A helical minibinder against a bacterial cupin domain

The surface covered by the binder lay across the β-strands of a bacterial cupin domain-containing protein. It was largely hydrophobic, made of aliphatic and aromatic side chains, with charged residues and exposed loop backbone around its margins. The binder was a 72-residue miniprotein that laid two helices over this patch. All structures here were predicted, and every verdict on binding was computed from their interfaces rather than measured.

Target sequence: MKPEIRTEMRGGKGNVELLHILGEDGLNQRGRLFAEITLEPGCSIGYHEHHGESEIFYILQGQGMVSDNGTPVSVKAGDCAICQDGQGHSIENTGNEMLRFMALIIFAGN

Starting binder sequence: MSEKEKERLETLEKIREKMIKIIDKIDEVFGTEPPDKSENEKESKLYKKIREILDDALKKVEKEIEKLKKLQ

On the binder's first helix, Ile15 rested against target Met1 and Ile21, Lys18 formed a salt bridge with target Glu36, and Ile22 sat among target Phe34, Tyr58 and Met102. On the second helix, Ile50, Ile53 and Leu54 together covered target Phe34, Ile56, Leu104 and Ile106, while binder Lys49, Glu52 and Lys60 made polar contacts at the rim. Each round applied one mutation to the running best, initially this design.

Round 1 tried Lys60Asn, on the second helix, and predicted binding was about the same. The lysine had hydrogen-bonded to target Asn28 and to the backbone of target Asp25. The shorter asparagine kept only the bond to Asn28, suggesting that the positive charge and the reach to Asp25 were dispensable. Lys60 stayed.

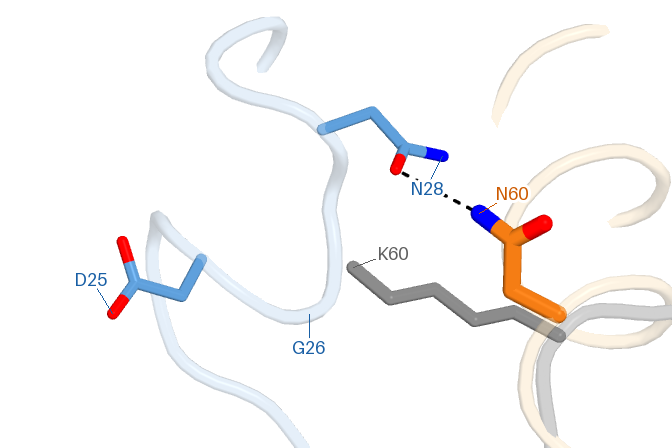
Lys60Asn is shown with the old side chain in gray, the new one in orange, and target Asp25, Gly26 and Asn28 in blue. Here and below, any dashes link polar atoms that lie close in one sampled model; the text follows the consensus of the predictions, so the two can differ.

In round 2, Ile15Tyr on the first helix brought a large predicted loss and was discarded. Tyrosine lay against target Met1 and Ile21 just as isoleucine had, so the contacts alone did not explain the result. A long ring with a polar tip may have fitted this spot less well than a compact aliphatic group.

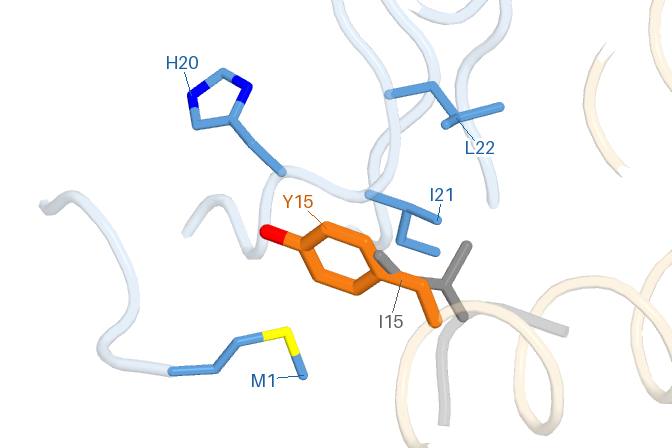
Ile15Tyr is shown with target Met1, His20, Ile21 and Leu22.

Asp56Glu, in round 3, left the prediction essentially unchanged. The aspartate on the second helix had only grazed target Asn28 and Arg30, whereas the longer glutamate formed a salt bridge with Arg30. Elsewhere, binder Lys18 lost contact with target Met1. An exposed ion pair competes with water, which may be why it brought no net benefit, and the mutation was not kept.

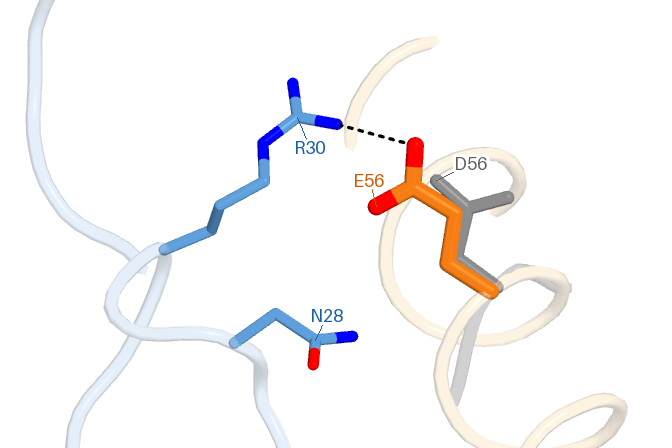
Asp56Glu appears beside target Asn28 and Arg30.

Round 4 made Lys60Tyr, with a predicted loss. The hydrogen bonds to target Asp25 and Asn28 disappeared, and tyrosine found no lasting contact in their place. Since asparagine had kept the Asn28 bond at no cost, that bond seemed the useful part of this position. The running best was unchanged.

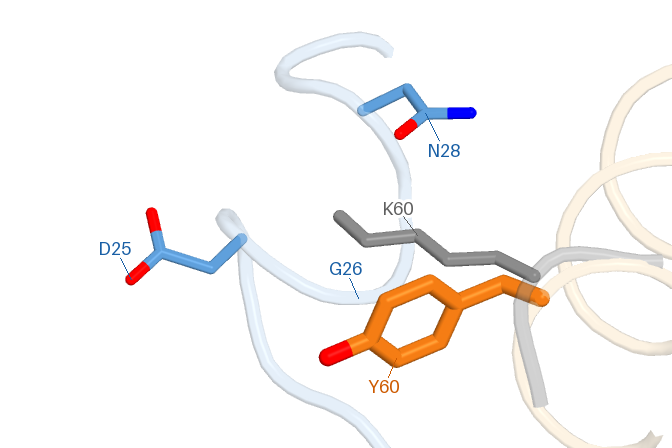
Lys60Tyr is shown with target Asp25, Gly26 and Asn28.

Ala57Phe followed in round 5 and gave a large predicted loss. Alanine, on the second helix, had lightly brushed target Leu22, Gly26 and Asn28. With phenylalanine, the binder could not be placed reliably on the target. The likeliest reading was that the helix ran too close to the surface to admit a ring, and alanine was retained.

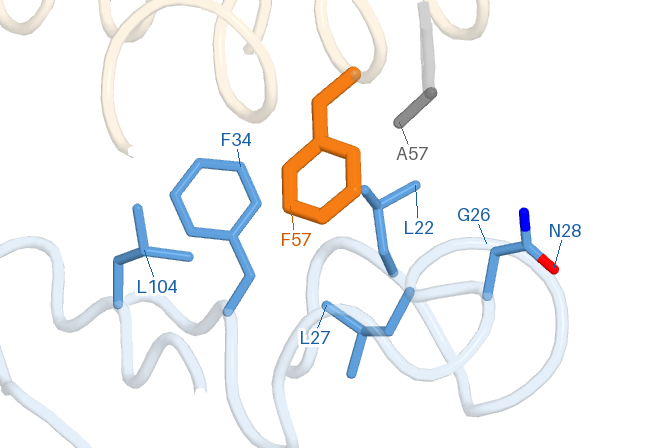
Ala57Phe appears among target Leu22, Gly26, Leu27, Asn28, Phe34 and Leu104.

Round 6 introduced Lys18Asn on the first helix and produced a predicted gain. Lysine had touched target Met1 and Ile21 and paired with Glu36, whereas asparagine lay against target Leu60. Contacts shifted along the helix: binder Leu12 met target Met1, binder Lys21 reached target Tyr58, and binder Met19 moved from target Leu22 to Phe34. Binder Ile22 and Val29 lost their contacts with target Phe34 and Tyr58, respectively. The shorter, neutral side chain may have let the helix settle in a way that outweighed the salt bridge. This design became the running best.

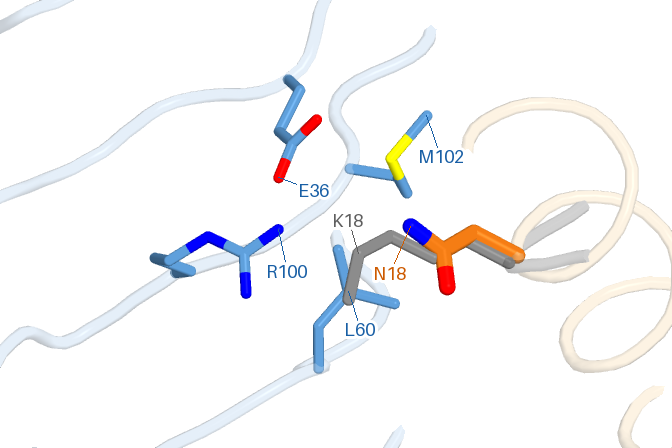
Lys18Asn is shown with target Glu36, Leu60, Arg100 and Met102, the old binder laid onto the new pose.

With Leu46Arg, round 7 incurred a large predicted loss. In the running best, this second-helix leucine rested against target Ser54. Arginine instead lay along target Gln84 and hydrogen-bonded to it. The new bond probably could not repay the cost of putting a long, charged group at the edge of the hydrophobic patch, and the mutation was dropped.

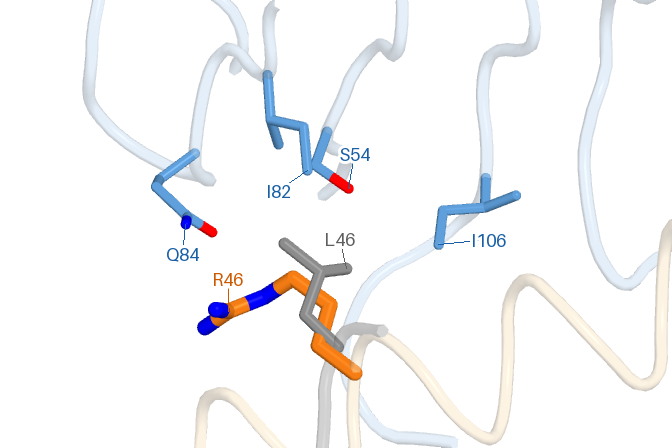
Leu46Arg appears with target Ser54, Ile82, Gln84 and Ile106.

Round 8 tested Ile50Val, and the predicted loss was large. Isoleucine had reached from the second helix to target Ile56 and Ile106, while valine, one carbon smaller, met only Ile56. Such a cost for so small a trim suggested that this site needed to be closely filled. Isoleucine stayed.

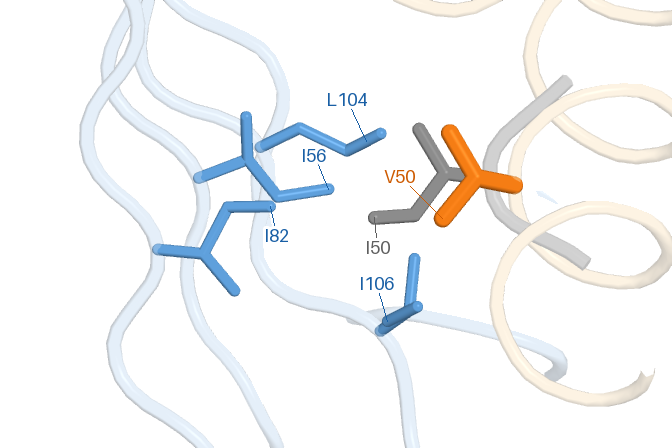
Ile50Val is shown with target Ile56, Ile82, Leu104 and Ile106.

Arg8Ala, early in the first helix, led to a predicted loss in round 9 and was set aside. Arginine had made only glancing contact with target Met1, and alanine made none that persisted. So small a difference did not readily explain the outcome, though the long side chain may have helped cover the target's amino terminus.

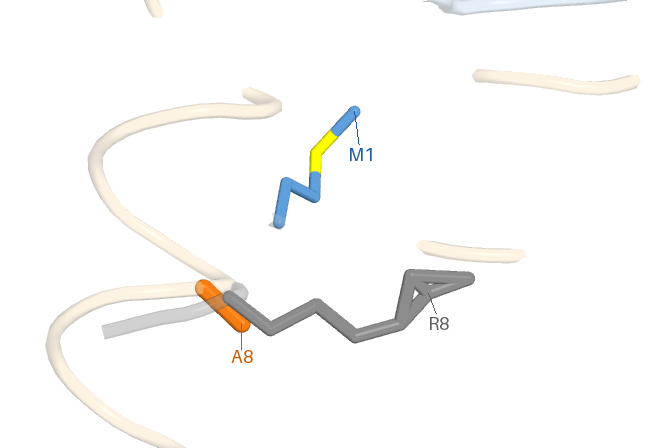
Arg8Ala appears beside target Met1.

In round 10, Lys21Phe caused a large predicted loss. This first-helix lysine had leaned on target Tyr58, but the phenylalanine variant yielded no dependable model of the complex. Lysine can lay its flexible carbon chain over a ring while leaving its charge in water, an arrangement that a rigid phenyl group perhaps could not replace. Lys21 was kept.

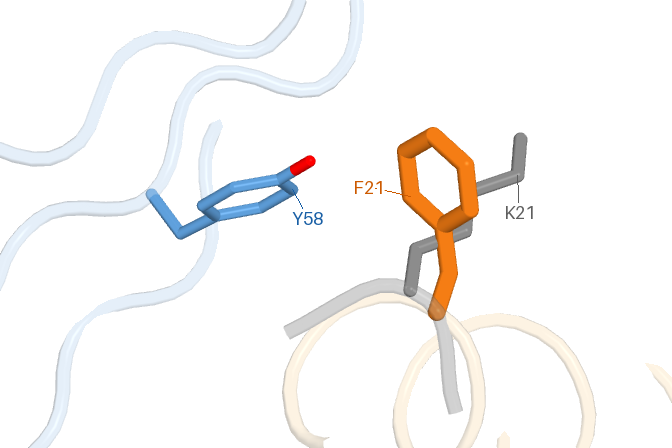
Lys21Phe is shown with target Tyr58.

Round 11 tried Ile50Met, for a large predicted loss. Methionine kept the contact with target Ile56 but exchanged Ile106 for Leu104. Binder Leu12, Ile53 and Lys60 also drew away from target Met1, Leu104 and Gly26, respectively. Taken with the valine result, this implied that hydrophobicity was not enough, and that isoleucine's size and branched shape both mattered. The running best stood.

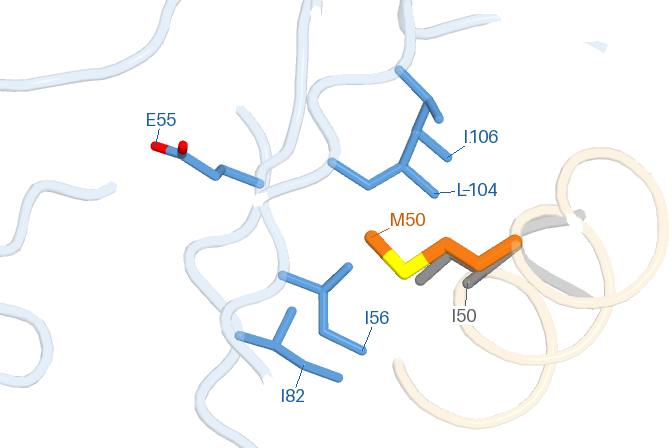
Ile50Met appears among target Glu55, Ile56, Ile82, Leu104 and Ile106.

Ala57Glu, the mutation of round 12, resulted in a large predicted loss and was rejected. Alanine had been just within reach of target Leu22, and with glutamate the binder's placement became uncertain. An aromatic and an acidic replacement had now behaved alike, pointing to lack of room as the shared problem, perhaps compounded here by burial of a charge.

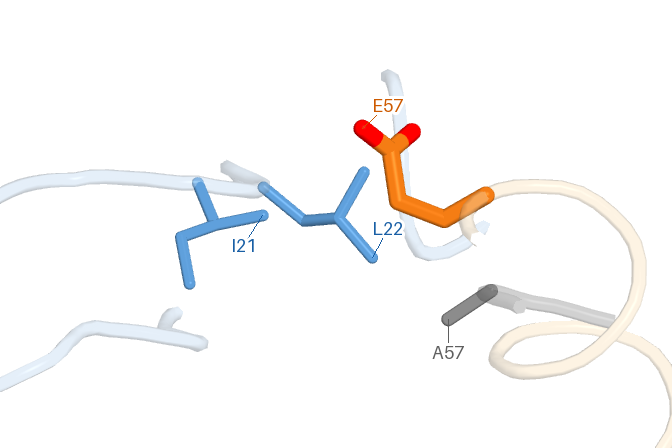
Ala57Glu is shown with target Ile21 and Leu22.

Round 13 made Leu46Met and showed a predicted loss. Methionine gave up leucine's contact with target Ser54 and lay against target Ile82 and Gln84. Both longer replacements had thus left Ser54, and methionine may have cost less than arginine because it remained nonpolar. Leucine was retained.

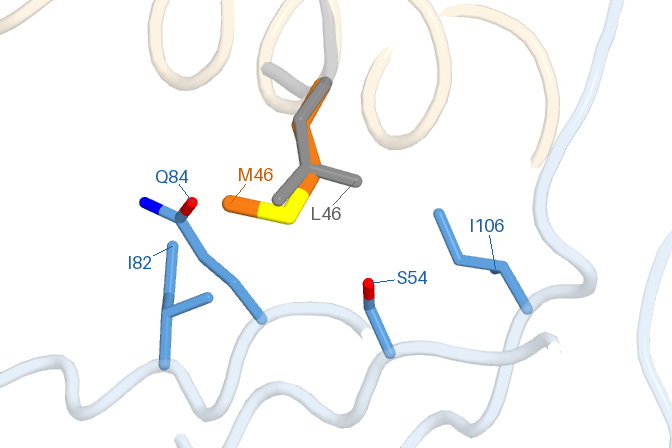
Leu46Met appears with target Ser54, Ile82, Gln84 and Ile106.

For Met19Tyr, in round 14, the outcome was a large predicted loss. Methionine had extended from the first helix onto target Phe34, whereas the tyrosine variant had no well-defined position on the target, leaving no new contacts to interpret. A flexible chain could plausibly mould itself to Phe34 where a bulky ring could not. The mutation went no further.

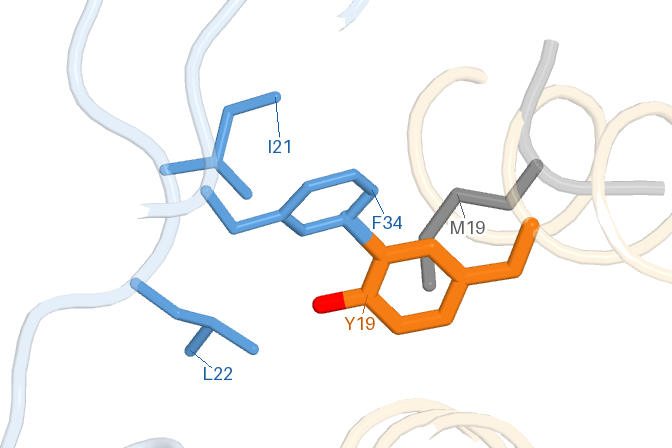
Met19Tyr is shown with target Ile21, Leu22 and Phe34.

Round 15 tested Ile22Leu on the binder's first helix and gave a predicted gain. Isoleucine had been touching target Tyr58 and Met102, and leucine held these while also reaching Phe34. Binder Asn18 acquired a hydrogen bond to target Glu36 and a contact with Met102, and binder Arg8 settled against target Met1. Moving the side chain's branch point outward probably improved its fit among the aromatic rings. Binder Lys60 eased away from target Gly26 and binder Ile50 from target Ile106, so the Ile106 contact alone was unlikely to explain the earlier results at position 50. The mutation joined Lys18Asn in the running best.

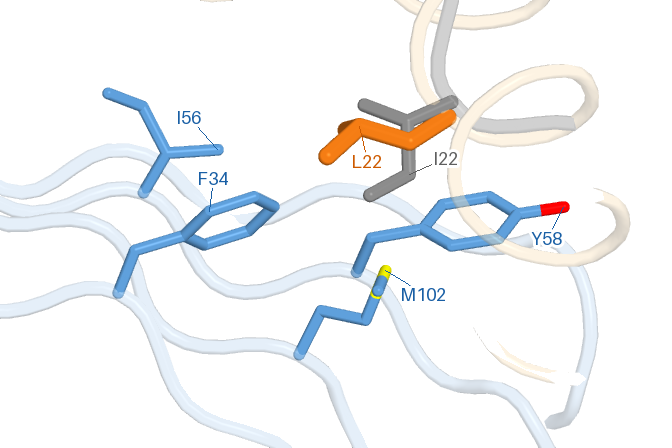
Ile22Leu appears among target Phe34, Ile56, Tyr58 and Met102.

Ile53Val made no appreciable difference to predicted binding in round 16. Like isoleucine, valine reached from the second helix to target Arg30, Leu104 and Ile106, and binder Leu46 picked up a contact with target Gln84. The trim that had been costly at position 50 was tolerated here, apparently because valine still covered the same surface. It was not carried forward.

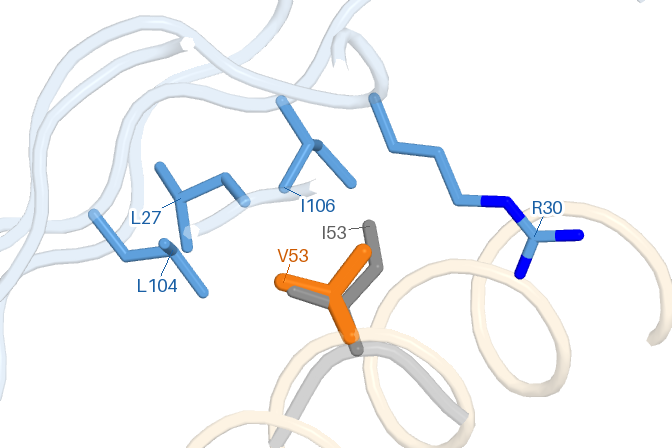
Ile53Val is shown with target Leu27, Arg30, Leu104 and Ile106.

In round 17, Lys14Arg left predicted binding level. The first-helix lysine had no consistent partner on the target, while arginine formed a salt bridge with target Glu36. As at position 56, an added peripheral ion pair seemed to be worth little, and lysine stayed.

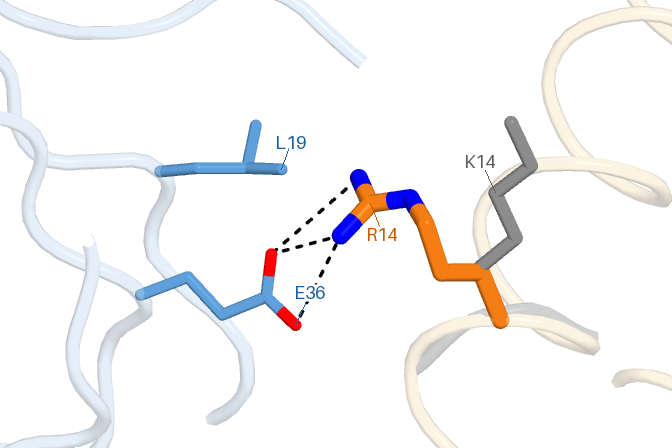
Lys14Arg appears beside target Leu19 and Glu36.

Round 18 brought Glu52Asp, with neither a predicted gain nor a loss. Shortening this second-helix side chain reduced its salt bridge with target Arg30 to a marginal contact. The bridge therefore appeared to contribute little, and the running best kept its glutamate.

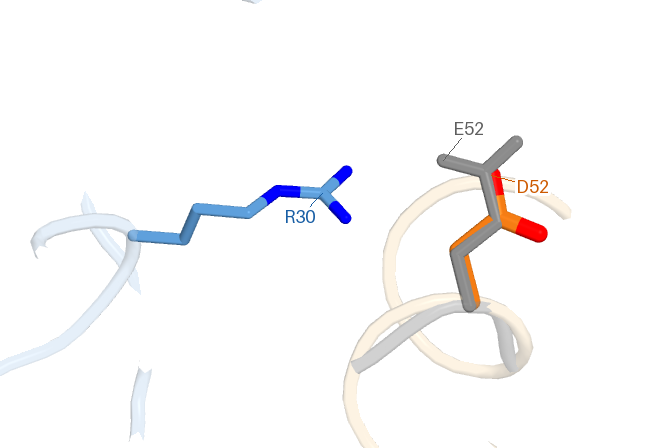
Glu52Asp is shown with target Arg30.

Lys49Glu reversed a charge on the second helix in round 19, and the prediction held steady. Lysine's hydrogen bonds to the backbone of target Phe107 and Gly109 gave way to a salt bridge with target Arg30. Binder Lys45 now bonded to the backbone of target Asn110, and binder Leu46 touched target Gln84. The new contacts may have offset the old ones, but the mutation was not adopted.

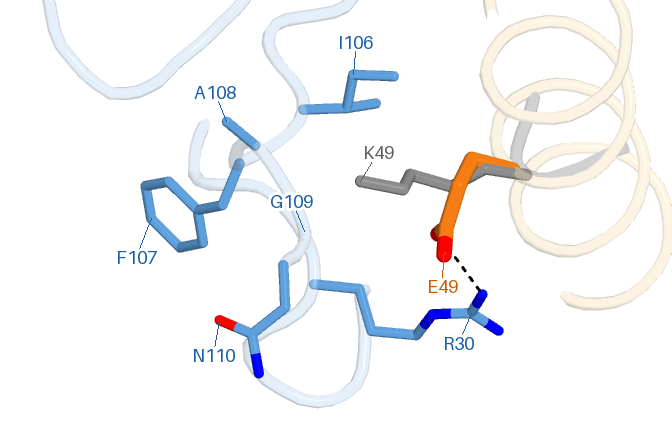
Lys49Glu appears with target Arg30 and the stretch from Ile106 to Asn110.

The best design overall was that of round 15, carrying Lys18Asn and Ile22Leu. It showed a large predicted gain over the start, and its interface was modelled with confidence.

Final binder sequence: MSEKEKERLETLEKIRENMIKLIDKIDEVFGTEPPDKSENEKESKLYKKIREILDDALKKVEKEIEKLKKLQ

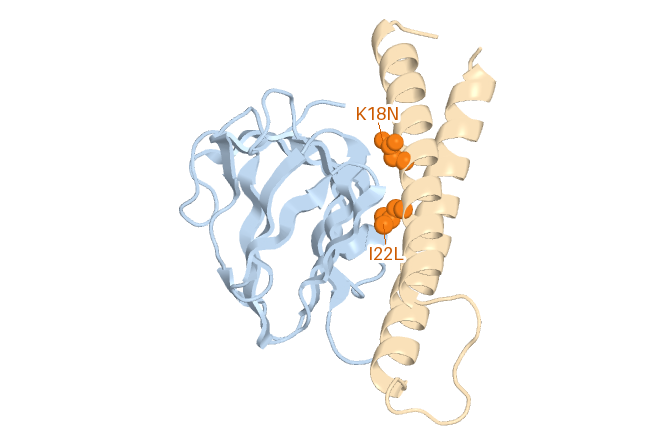
The final complex is shown with the target in pale blue, the binder in pale orange, and the side chains changed by Lys18Asn and Ile22Leu as orange spheres.

The predictions favored a binder that covered this target's hydrophobic strands with closely fitted, nonaromatic side chains. On the first helix, that meant leucine at position 22 against target Phe34, Tyr58 and Met102, methionine at 19 against Phe34 and Met102, and isoleucine at 15 against Met1 and Ile21. A short, neutral asparagine was preferred to lysine at 18, near target Glu36 and Leu60, while binder Arg8 and Lys21 were worth keeping beside target Met1 and Tyr58. On the second helix, the predictions favored isoleucine at 50 over target Ile56, leucine at 46, and a small alanine at 57. Position 53 accepted either isoleucine or valine, and binder Leu54, against target Phe34 and Leu104, was never varied.

The polar rim was more forgiving. Position 60 did best with a side chain able to hydrogen-bond to target Asn28, but extra salt bridges to target Arg30 or Glu36 brought no predicted gain. The changes to avoid, on this evidence, were aromatic rings at binder positions 15, 19, 21, 57 and 60, glutamate at 57, longer side chains at 46, truncation of Arg8, and even conservative replacement of Ile50.